User: The target is the putative DNA polymerase III chi subunit HolC from Betaproteobacteria: MSEVVFHTGIAEPLGFACRMLRKAYRQGARVVVTAPASTLVALDRALWTFDERDFVPHLRVSAANAGTAQAARTPIWLVDGEPPADAPDILLNLGGEVPASAARFSRVIEIVGDTPDEAGAARERWRTWKAHGMVPTHHSAAKN

The starting design is an antibody Fv: VH: QVQLLESGAELARPGASVKLSCKASGYTFTLSANQWVRQRPGQGLEWIGAIAAWSDQERYSQKFKGKATLTADTSSSTASMQLSSLASEDSAVYYCARSHEEERYWGQGTSVTVSS VL: DIQMTQSPSSLSASLGGKVTITCKANQDISYYLAWYQHKPGKGPRLLIYYAHNKASGISSRFSGSGSGRDYSFSISNLEPEDAATYYCLQYSGGQKTFGGGTKLEIK

Predicted structure:
Amino acid sequence: MSEVVFHTGIAEPLGFACRMLRKAYRQGARVVVTAPASTLVALDRALWTFDERDFVPHLRVSAANAGTAQAARTPIWLVDGEPPADAPDILLNLGGEVPASAARFSRVIEIVGDTPDEAGAARERWRTWKAHGMVPTHHSAAKN
Amino acid sequence: QVQLLESGAELARPGASVKLSCKASGYTFTLSANQWVRQRPGQGLEWIGAIAAWSDQERYSQKFKGKATLTADTSSSTASMQLSSLASEDSAVYYCARSHEEERYWGQGTSVTVSS
Amino acid sequence: DIQMTQSPSSLSASLGGKVTITCKANQDISYYLAWYQHKPGKGPRLLIYYAHNKASGISSRFSGSGSGRDYSFSISNLEPEDAATYYCLQYSGGQKTFGGGTKLEIK
């Protein structure tokens, strides 16, 4: 039974995601990120230079380029919509819809901003993750 | 251990172009971004731009758009900067920089002198 | 491009003293600010990143603080080796901007 962890009350979701992705990359993990298209554009820019000391390698991936050597060696995939079949099995969701392939992920991280609209959308995703047989849990960053 | 090997000093005439290179050695090449900074005599540091070797994404300060062109070759771990239409104000020391695993590595600087 | 205003442009201070340097951005940079030390003949040296985190191997005498648009950098218990030019650098987006620099002399 796979775990879904919700990080809620996040004042700066892009910065939080960048820090989590850097940690994952340095630990040798591979992660697929899902988000709305405009959020992916902003995240791509943020990953580029958010840490003066480092760069987090990432690539926008779709079904058209998922089988390439470049995609295979890139630890962080940015995906608009449904992740390709060969995507990493750790999912970081930054406000995107729950993928139809939800049950395939061994670990899911949900990052939720601190607005009421984001909280409401996250509650709907919580129900959807449960419907796919996943086990959602909660971690509120507001208490830090 | 990462080392950045910058190309040698350049002497150029106004209107010419030069290409500076910055080659990484050691175990950390291929998954980094390379940045370029200059310092003109008696002036402060100026950020020129950066390039990510993976995506060929480039970023430039507005002052250097059209002046500097950055490229990266992941197979040789070499970042390059071409400076075009050189003028006397382009005389400076040019530094390359590279970040890896929470460390920032700097080249020793390449002097470019533009004189008639 | 984001613009940075660094103050003062120069200062002198005594051994063992403390100095504070400021940088102001023309928009919110959300802690994405670094502080560099630069000495002639060497590449710049990163001291502080993310406004307040010391880089590896950097003395506790160096500190940074601030938020939004307004950031400060301090050196306590000044030593002769602290004579250098100090720069802030914003890195909140795809473009970076150095402040104008502060030349520190130790009397």

How does it sit?

Model: It grips the target's stretch from Trp48 to Pro57. CDR-H1 and CDR-H2 cover Trp48 and Phe55, while CDR-H3 and the light chain surround Glu52 and Arg53. H: and L: mark heavy and light chain residues, numbered sequentially along each chain; unprefixed residues are the target's. All structures and binding effects here are computed, not measured. Each candidate is compared with the incumbent, the best design so far.

User: How would binding shift with H:Ser99 to Tyr and L:Tyr32 to Val?

Model: It would likely weaken. Originally, H:Ser99 hydrogen-bonds to the Glu52 and Arg53 backbone, and L:Tyr32 rests on Phe50. The candidate has no reliable pose, so crowding by the new tyrosine is only a guess.

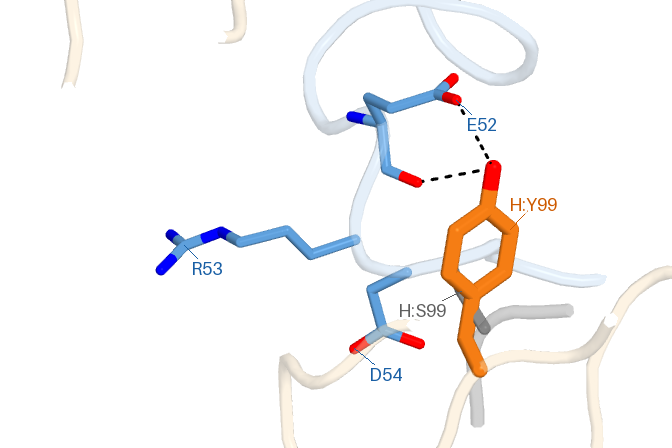
H:Ser99 to Tyr beside Glu52, Arg53 and Asp54, with the old side chain gray, the new orange and the target blue. In every panel, a dashed line is a polar contact in that particular model; the text goes by what most predictions agree on, which may be fewer bonds.

User: Is binding better or worse after H:Ala52 to Leu, L:Leu89 to Met, L:Tyr91 to Arg and L:Gly93 to Leu?

Model: Worse, the prediction says. H:Ala52 normally nestles against Trp48 and Phe55, L:Tyr91 lies along Phe50 to Glu52, and L:Gly93's backbone bonds to Thr49. Bulkier replacements may not fit, but no dependable pose emerges.

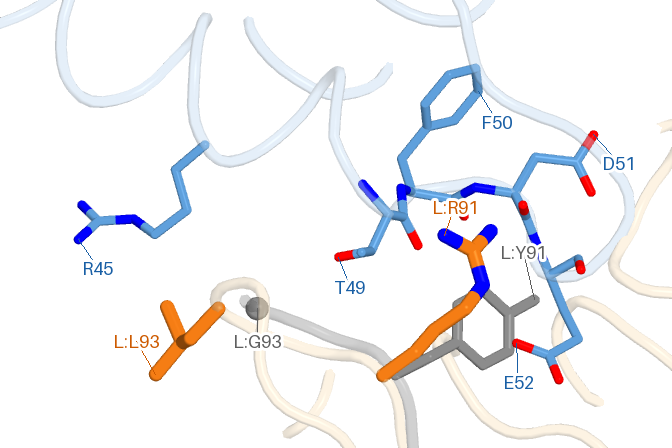
L:Tyr91 to Arg and L:Gly93 to Leu, overlaid on the earlier pose near Thr49, Phe50 and Glu52.

User: What do you expect from H:Ile51 to Pro, H:Glu103 to Tyr, L:Tyr32 to Phe and L:Gly94 to Thr?

Model: Probably weaker binding. Of the original residues, only L:Tyr32 makes substantial contact. Proline might distort CDR-H2, but the pose is too uncertain to tell.

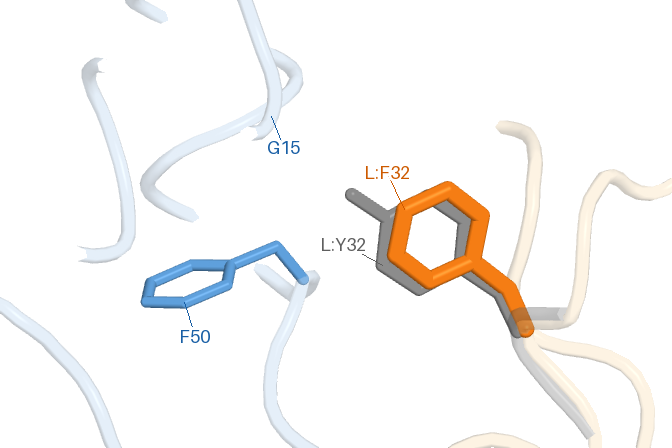
L:Tyr32 to Phe, overlaid on the earlier pose near Phe50.

User: Is H:Trp54 to Asn with H:Gln57 to Glu a gain-of-binding variant?

Model: Yes, a large predicted gain, making it the incumbent. The tryptophan leans on Gln70 and Arg73; the smaller asparagine meets Pro57 and hydrogen-bonds to Thr74, Arg73 and the His58 backbone. That network plausibly outweighs H:Glu57 trading a hydrogen bond to Asp44 for a like charge, though neither substitution appears alone.

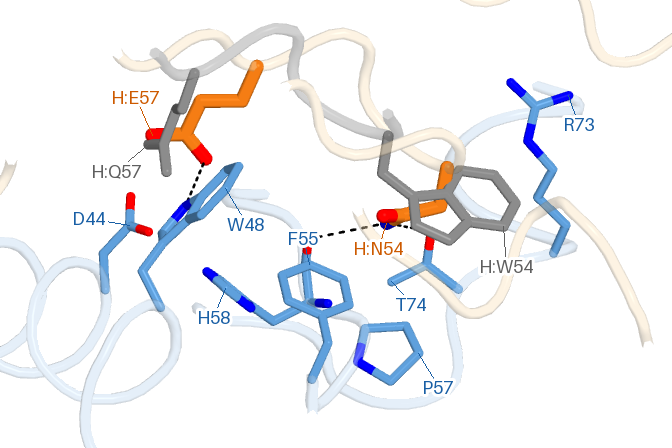
H:Trp54 to Asn and H:Gln57 to Glu among Asp44, Pro57, His58, Arg73 and Thr74.

User: Do H:Leu31 to Gly, H:Ala33 to Leu, H:Ser99 to Ala and L:Ser92 to Tyr leave binding unchanged?

Model: No, predicted binding goes up, and all four carry forward. H:Leu33 offers Trp48 and Phe55 more hydrophobic surface, L:Tyr92 reaches Arg45, and H:Asp56 gains a salt bridge to Arg73. These may offset H:Gly31 loosening from Tyr25 and Pro57, and H:Ala99 lacking serine's hydrogen bond.

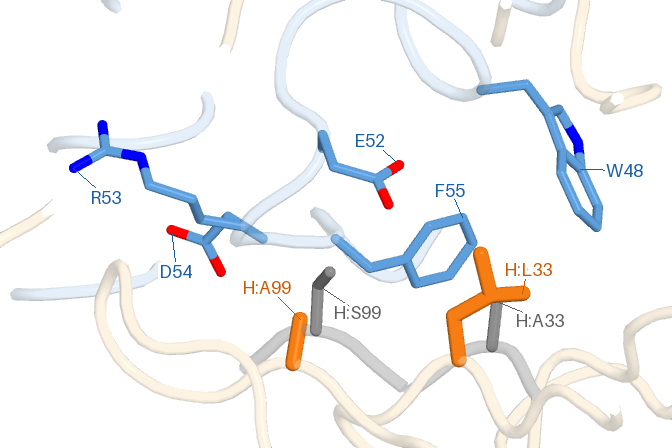
H:Ser99 to Ala and H:Ala33 to Leu beside Trp48, Arg53, Asp54 and Phe55.

User: How would binding respond to H:Asn54 to His and H:Glu103 to Lys?

Model: It would likely weaken. Histidine touches more residues but loses the hydrogen bond to Thr74. H:Lys103 gains a backbone bond to Arg53, yet brings positive charge near that arginine. Either could be costly.

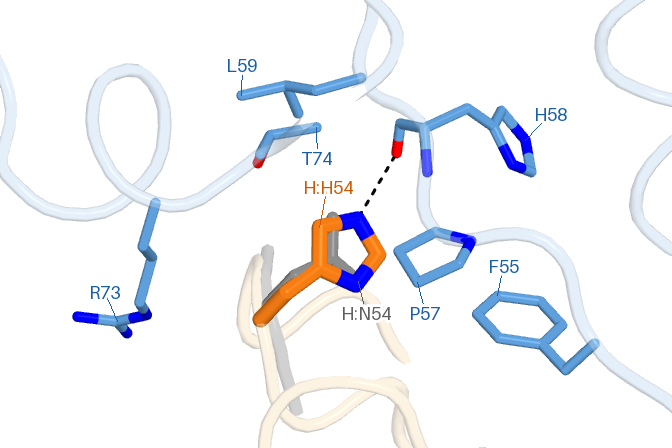
H:Asn54 to His among Phe55, Pro57, His58, Arg73 and Thr74.

User: Better or worse after H:Ala52 to Gly, L:Tyr32 to Ile, L:Tyr91 to Phe and L:Tyr92 to Arg?

Model: Much worse, as modelled. The incumbent's residues here cover Arg45, Trp48, Thr49, Phe50, Glu52 and Phe55. Thinner packing and an arginine facing Arg45 might hurt, but there is no trustworthy pose.

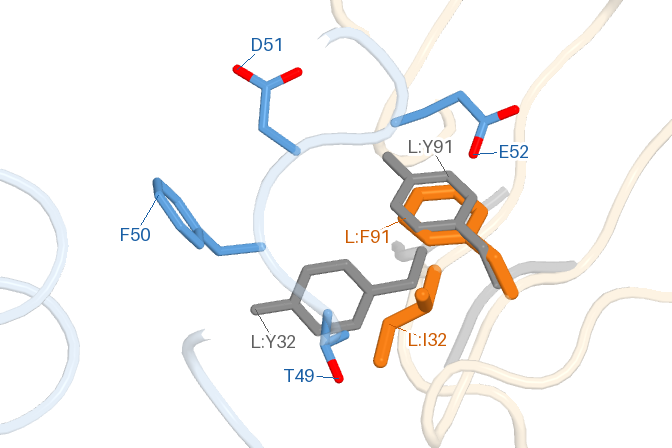
L:Tyr91 to Phe and L:Tyr32 to Ile, overlaid on the earlier pose near Thr49, Phe50 and Glu52.

User: What should H:Ser55 to Thr, H:Arg104 to Ser, L:Tyr91 to Phe and L:Tyr92 to Trp do to binding?

Model: Probably weaken it greatly. The new aromatics keep their partners and H:Thr55 meets Leu59, but serine cannot replace arginine's salt bridge to Glu52. H:Asn54 also loses its bonds to Thr74 and the His58 backbone, so both regions may contribute.

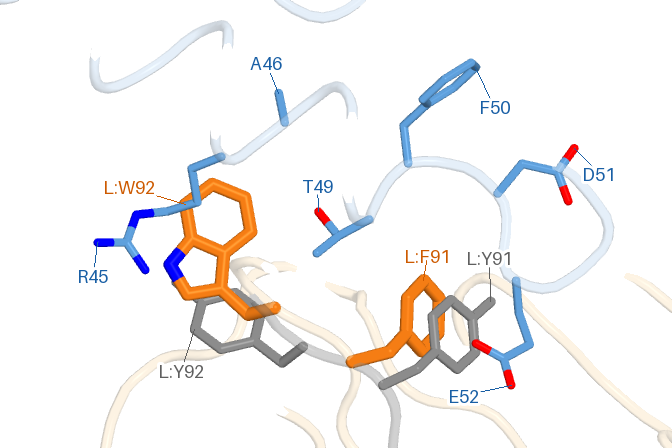
L:Tyr91 to Phe and L:Tyr92 to Trp beside Arg45, Thr49 and Glu52.

User: Does H:Asp56 to Tyr with H:Arg59 to Ala count as gaining binding?

Model: No, predicted binding falls sharply. Tyrosine lies against Arg73 without aspartate's salt bridge or its hydrogen bond to Gln70, and alanine no longer reaches Trp48. Packing apparently compensates poorly for those losses.

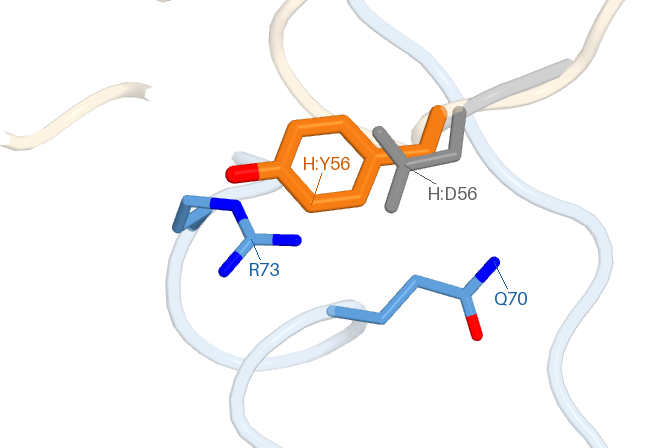
H:Asp56 to Tyr beside Gln70 and Arg73.

User: Does binding stay the same with H:Gly31 to Glu, H:Leu33 to Phe, H:Glu102 to Thr and L:Tyr49 to Trp?

Model: No, it is expected to drop steeply. H:Glu31 gains a hydrogen bond to Tyr25, and H:Phe33 keeps leucine's partners. However, neutral H:Thr102 gives up salt bridges to Arg22, Arg26 and Arg53, and L:Trp49 loses a hydrogen bond to Arg53, the likelier causes.

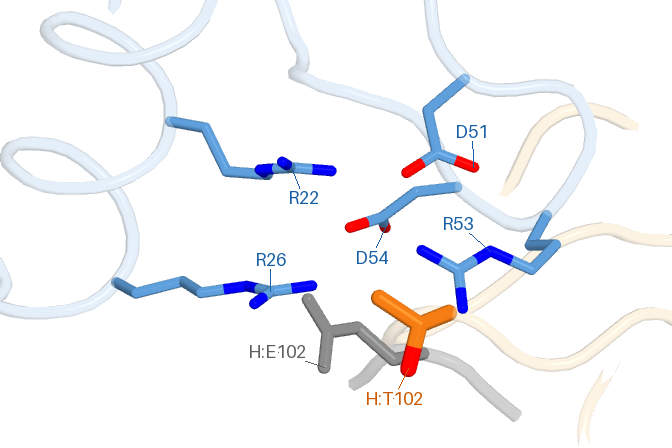
H:Glu102 to Thr among Arg22, Arg26, Arg53 and Asp54.

User: How would binding shift with H:Glu102 to Met and L:Tyr32 to Leu?

Model: It would likely weaken greatly. Methionine touches all three arginines but cannot pair with their charges, again suggesting an acid belongs here. L:Leu32 also loses Phe50 and only grazes Thr49, so the cost may be shared.

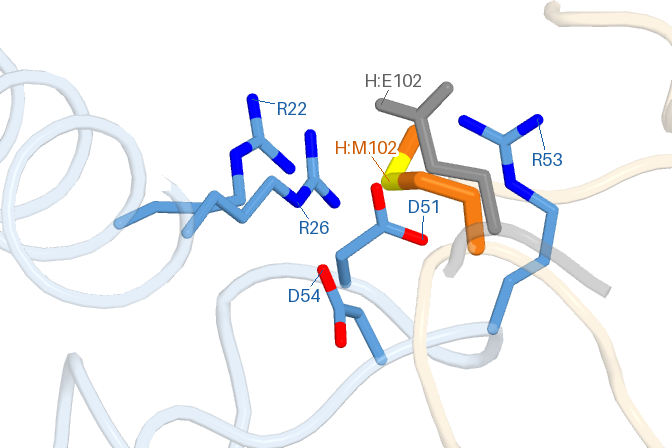
H:Glu102 to Met among Arg22, Arg26, Arg53 and Asp54.

User: Would it bind better or worse after H:Glu58 to Thr and H:Arg104 to Lys?

Model: Better, by prediction, so this becomes the incumbent. Lysine keeps the Glu52 salt bridge, though not arginine's other contacts. H:58 has no lasting target contact either way, but neighbouring H:Arg59 regains a salt bridge to Asp44, which may help.

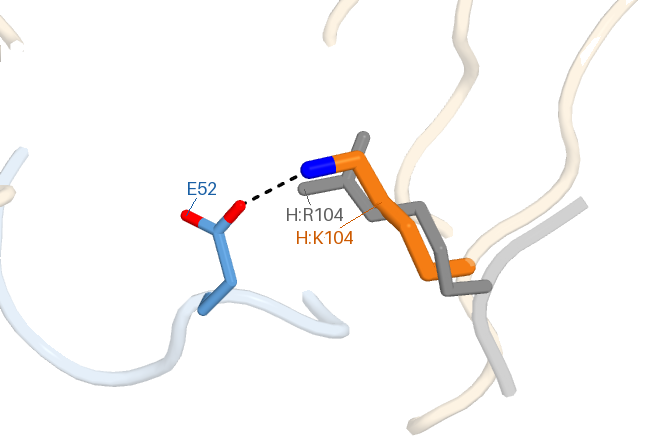
H:Arg104 to Lys beside Glu52.

User: What do you expect of H:Thr28 to Ser, H:Glu103 to Arg, L:Ala34 to Asp and L:Tyr49 to Arg?

Model: Probably weaker binding. L:Asp34 puts an acid beside Glu52, and L:Arg49 swaps a hydrogen bond to Arg53 for a like charge. H:Glu102 also loses its bridges to Arg22 and Arg53. Charge mismatch is a reasonable explanation.

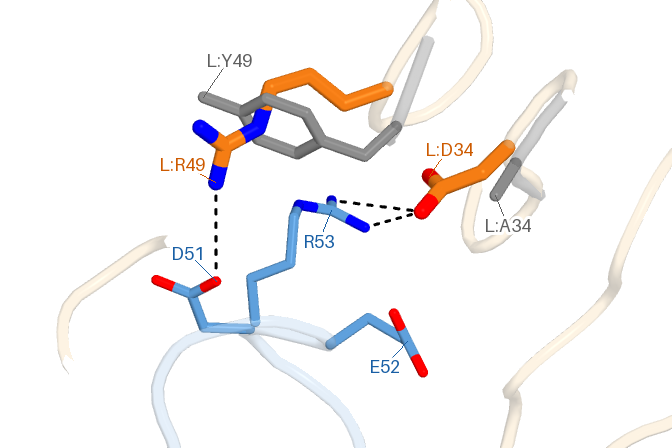
L:Tyr49 to Arg and L:Ala34 to Asp near Asp51, Glu52 and Arg53.

User: Is there a gain from H:Leu33 to Pro, H:Ala53 to Thr, H:Asn54 to Thr and L:Tyr32 to Ser?

Model: No, a large predicted loss. H:Thr54 forfeits asparagine's whole hydrogen-bond network, H:Pro33 leaves Trp48, and L:Ser32 lets go of Thr49 and Phe50. Several anchors disappear together, so none can be singled out.

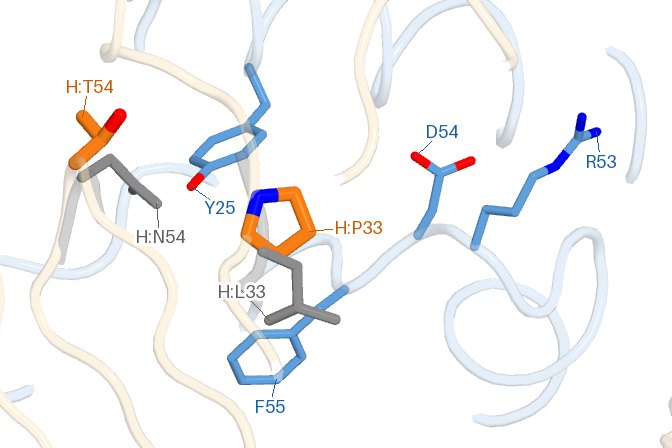
H:Asn54 to Thr and H:Leu33 to Pro near Tyr25, Asp54 and Phe55, with the old binder overlaid on the new pose.

User: Do H:His100 to Gln and L:Gly93 to Ser leave binding unchanged?

Model: Yes, about unchanged in the prediction, and the incumbent stays. H:100 bonds to Arg53 backbone to backbone, which glutamine preserves. L:Ser93 trades a bond to Thr49 for contact with Arg45.

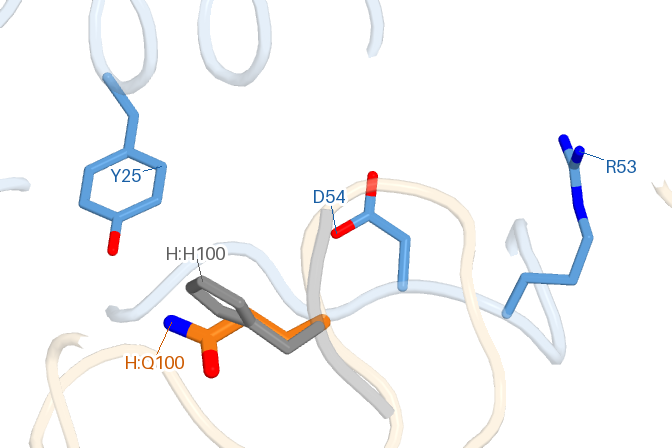
H:His100 to Gln near Tyr25, Arg53 and Asp54.

User: How would binding respond to H:Glu101 to Arg and H:Glu103 to Leu?

Model: It would likely weaken greatly. The glutamates' backbone bonds to Asp54 and Arg53 vanish as the pose shifts, with H:Arg101 moving to Thr49 and Glu52. Removing two acids near the target's arginines may unseat the loop.

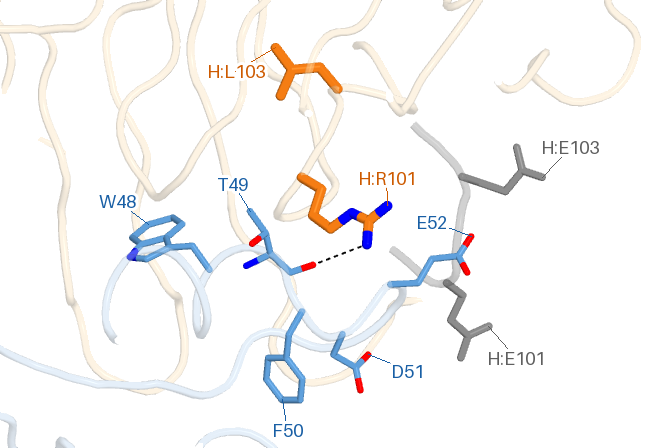
H:Glu101 to Arg and H:Glu103 to Leu near Thr49 and Glu52, with the old binder overlaid on the new pose.

User: Better or worse after H:Leu33 to Ala and L:Tyr32 to Trp?

Model: Worse, the modelling suggests. Both positions keep their partners, so the contacts do not explain it. Alanine may cover Trp48 and Phe55 less fully, or tryptophan may fit Phe50 awkwardly.

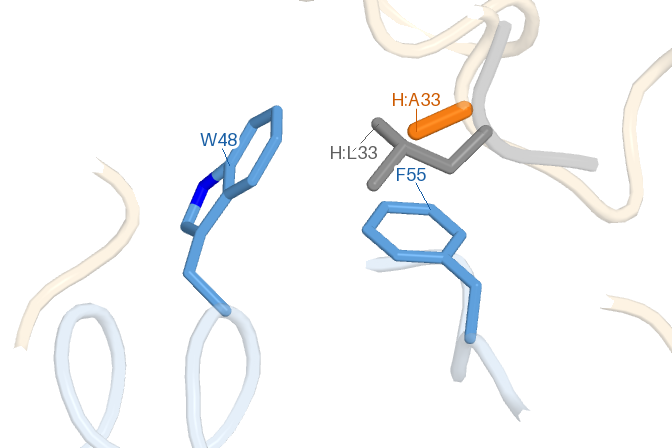
H:Leu33 to Ala beside Trp48 and Phe55.

User: Which design is best overall?

Model: The incumbent that adds H:Thr58 and H:Lys104 to the earlier H:Asn54, H:Glu57, H:Gly31, H:Leu33, H:Ala99 and L:Tyr92. It is predicted to bind far better than the start, with a confidently modelled interface: VH: QVQLLESGAELARPGASVKLSCKASGYTFTGSLNQWVRQRPGQGLEWIGAIAANSDETRYSQKFKGKATLTADTSSSTASMQLSSLASEDSAVYYCARAHEEEKYWGQGTSVTVSS VL: DIQMTQSPSSLSASLGGKVTITCKANQDISYYLAWYQHKPGKGPRLLIYYAHNKASGISSRFSGSGSGRDYSFSISNLEPEDAATYYCLQYYGGQKTFGGGTKLEIK

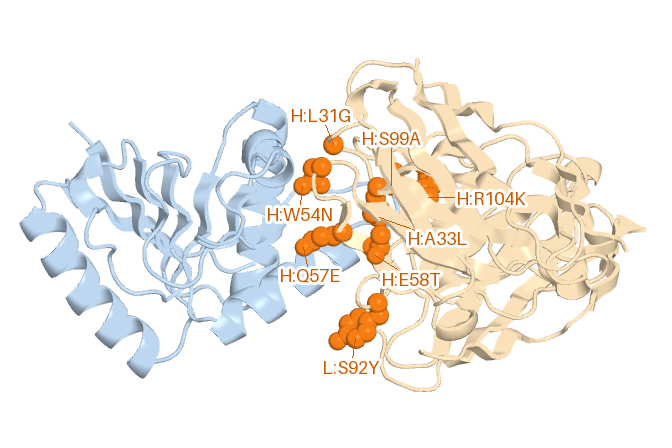
The final complex, with the target pale blue, the binder pale orange and side chains that differ from the start as orange spheres.

User: What does this target want from a binder?

Model: The predictions favor matched charges: an acid at H:102 for Arg22, Arg26 and Arg53, another at H:56 for Arg73, and bases at H:104 and L:96 for Glu52. They favor asparagine at H:54 for its hydrogen bonds, leucine at H:33 and alanine at H:52 against Trp48 and Phe55, and arginine at H:59 between Trp48 and Asp44. A small H:99 and tyrosines at L:32, L:49, L:91 and L:92 complete the grip.

Because substitutions come in groups, these preferences are inferences. The predictions disfavor trading salt bridges for packing, stripping acids from CDR-H3, adding bulk at H:99, and placing like charges beside Glu52 or Arg53.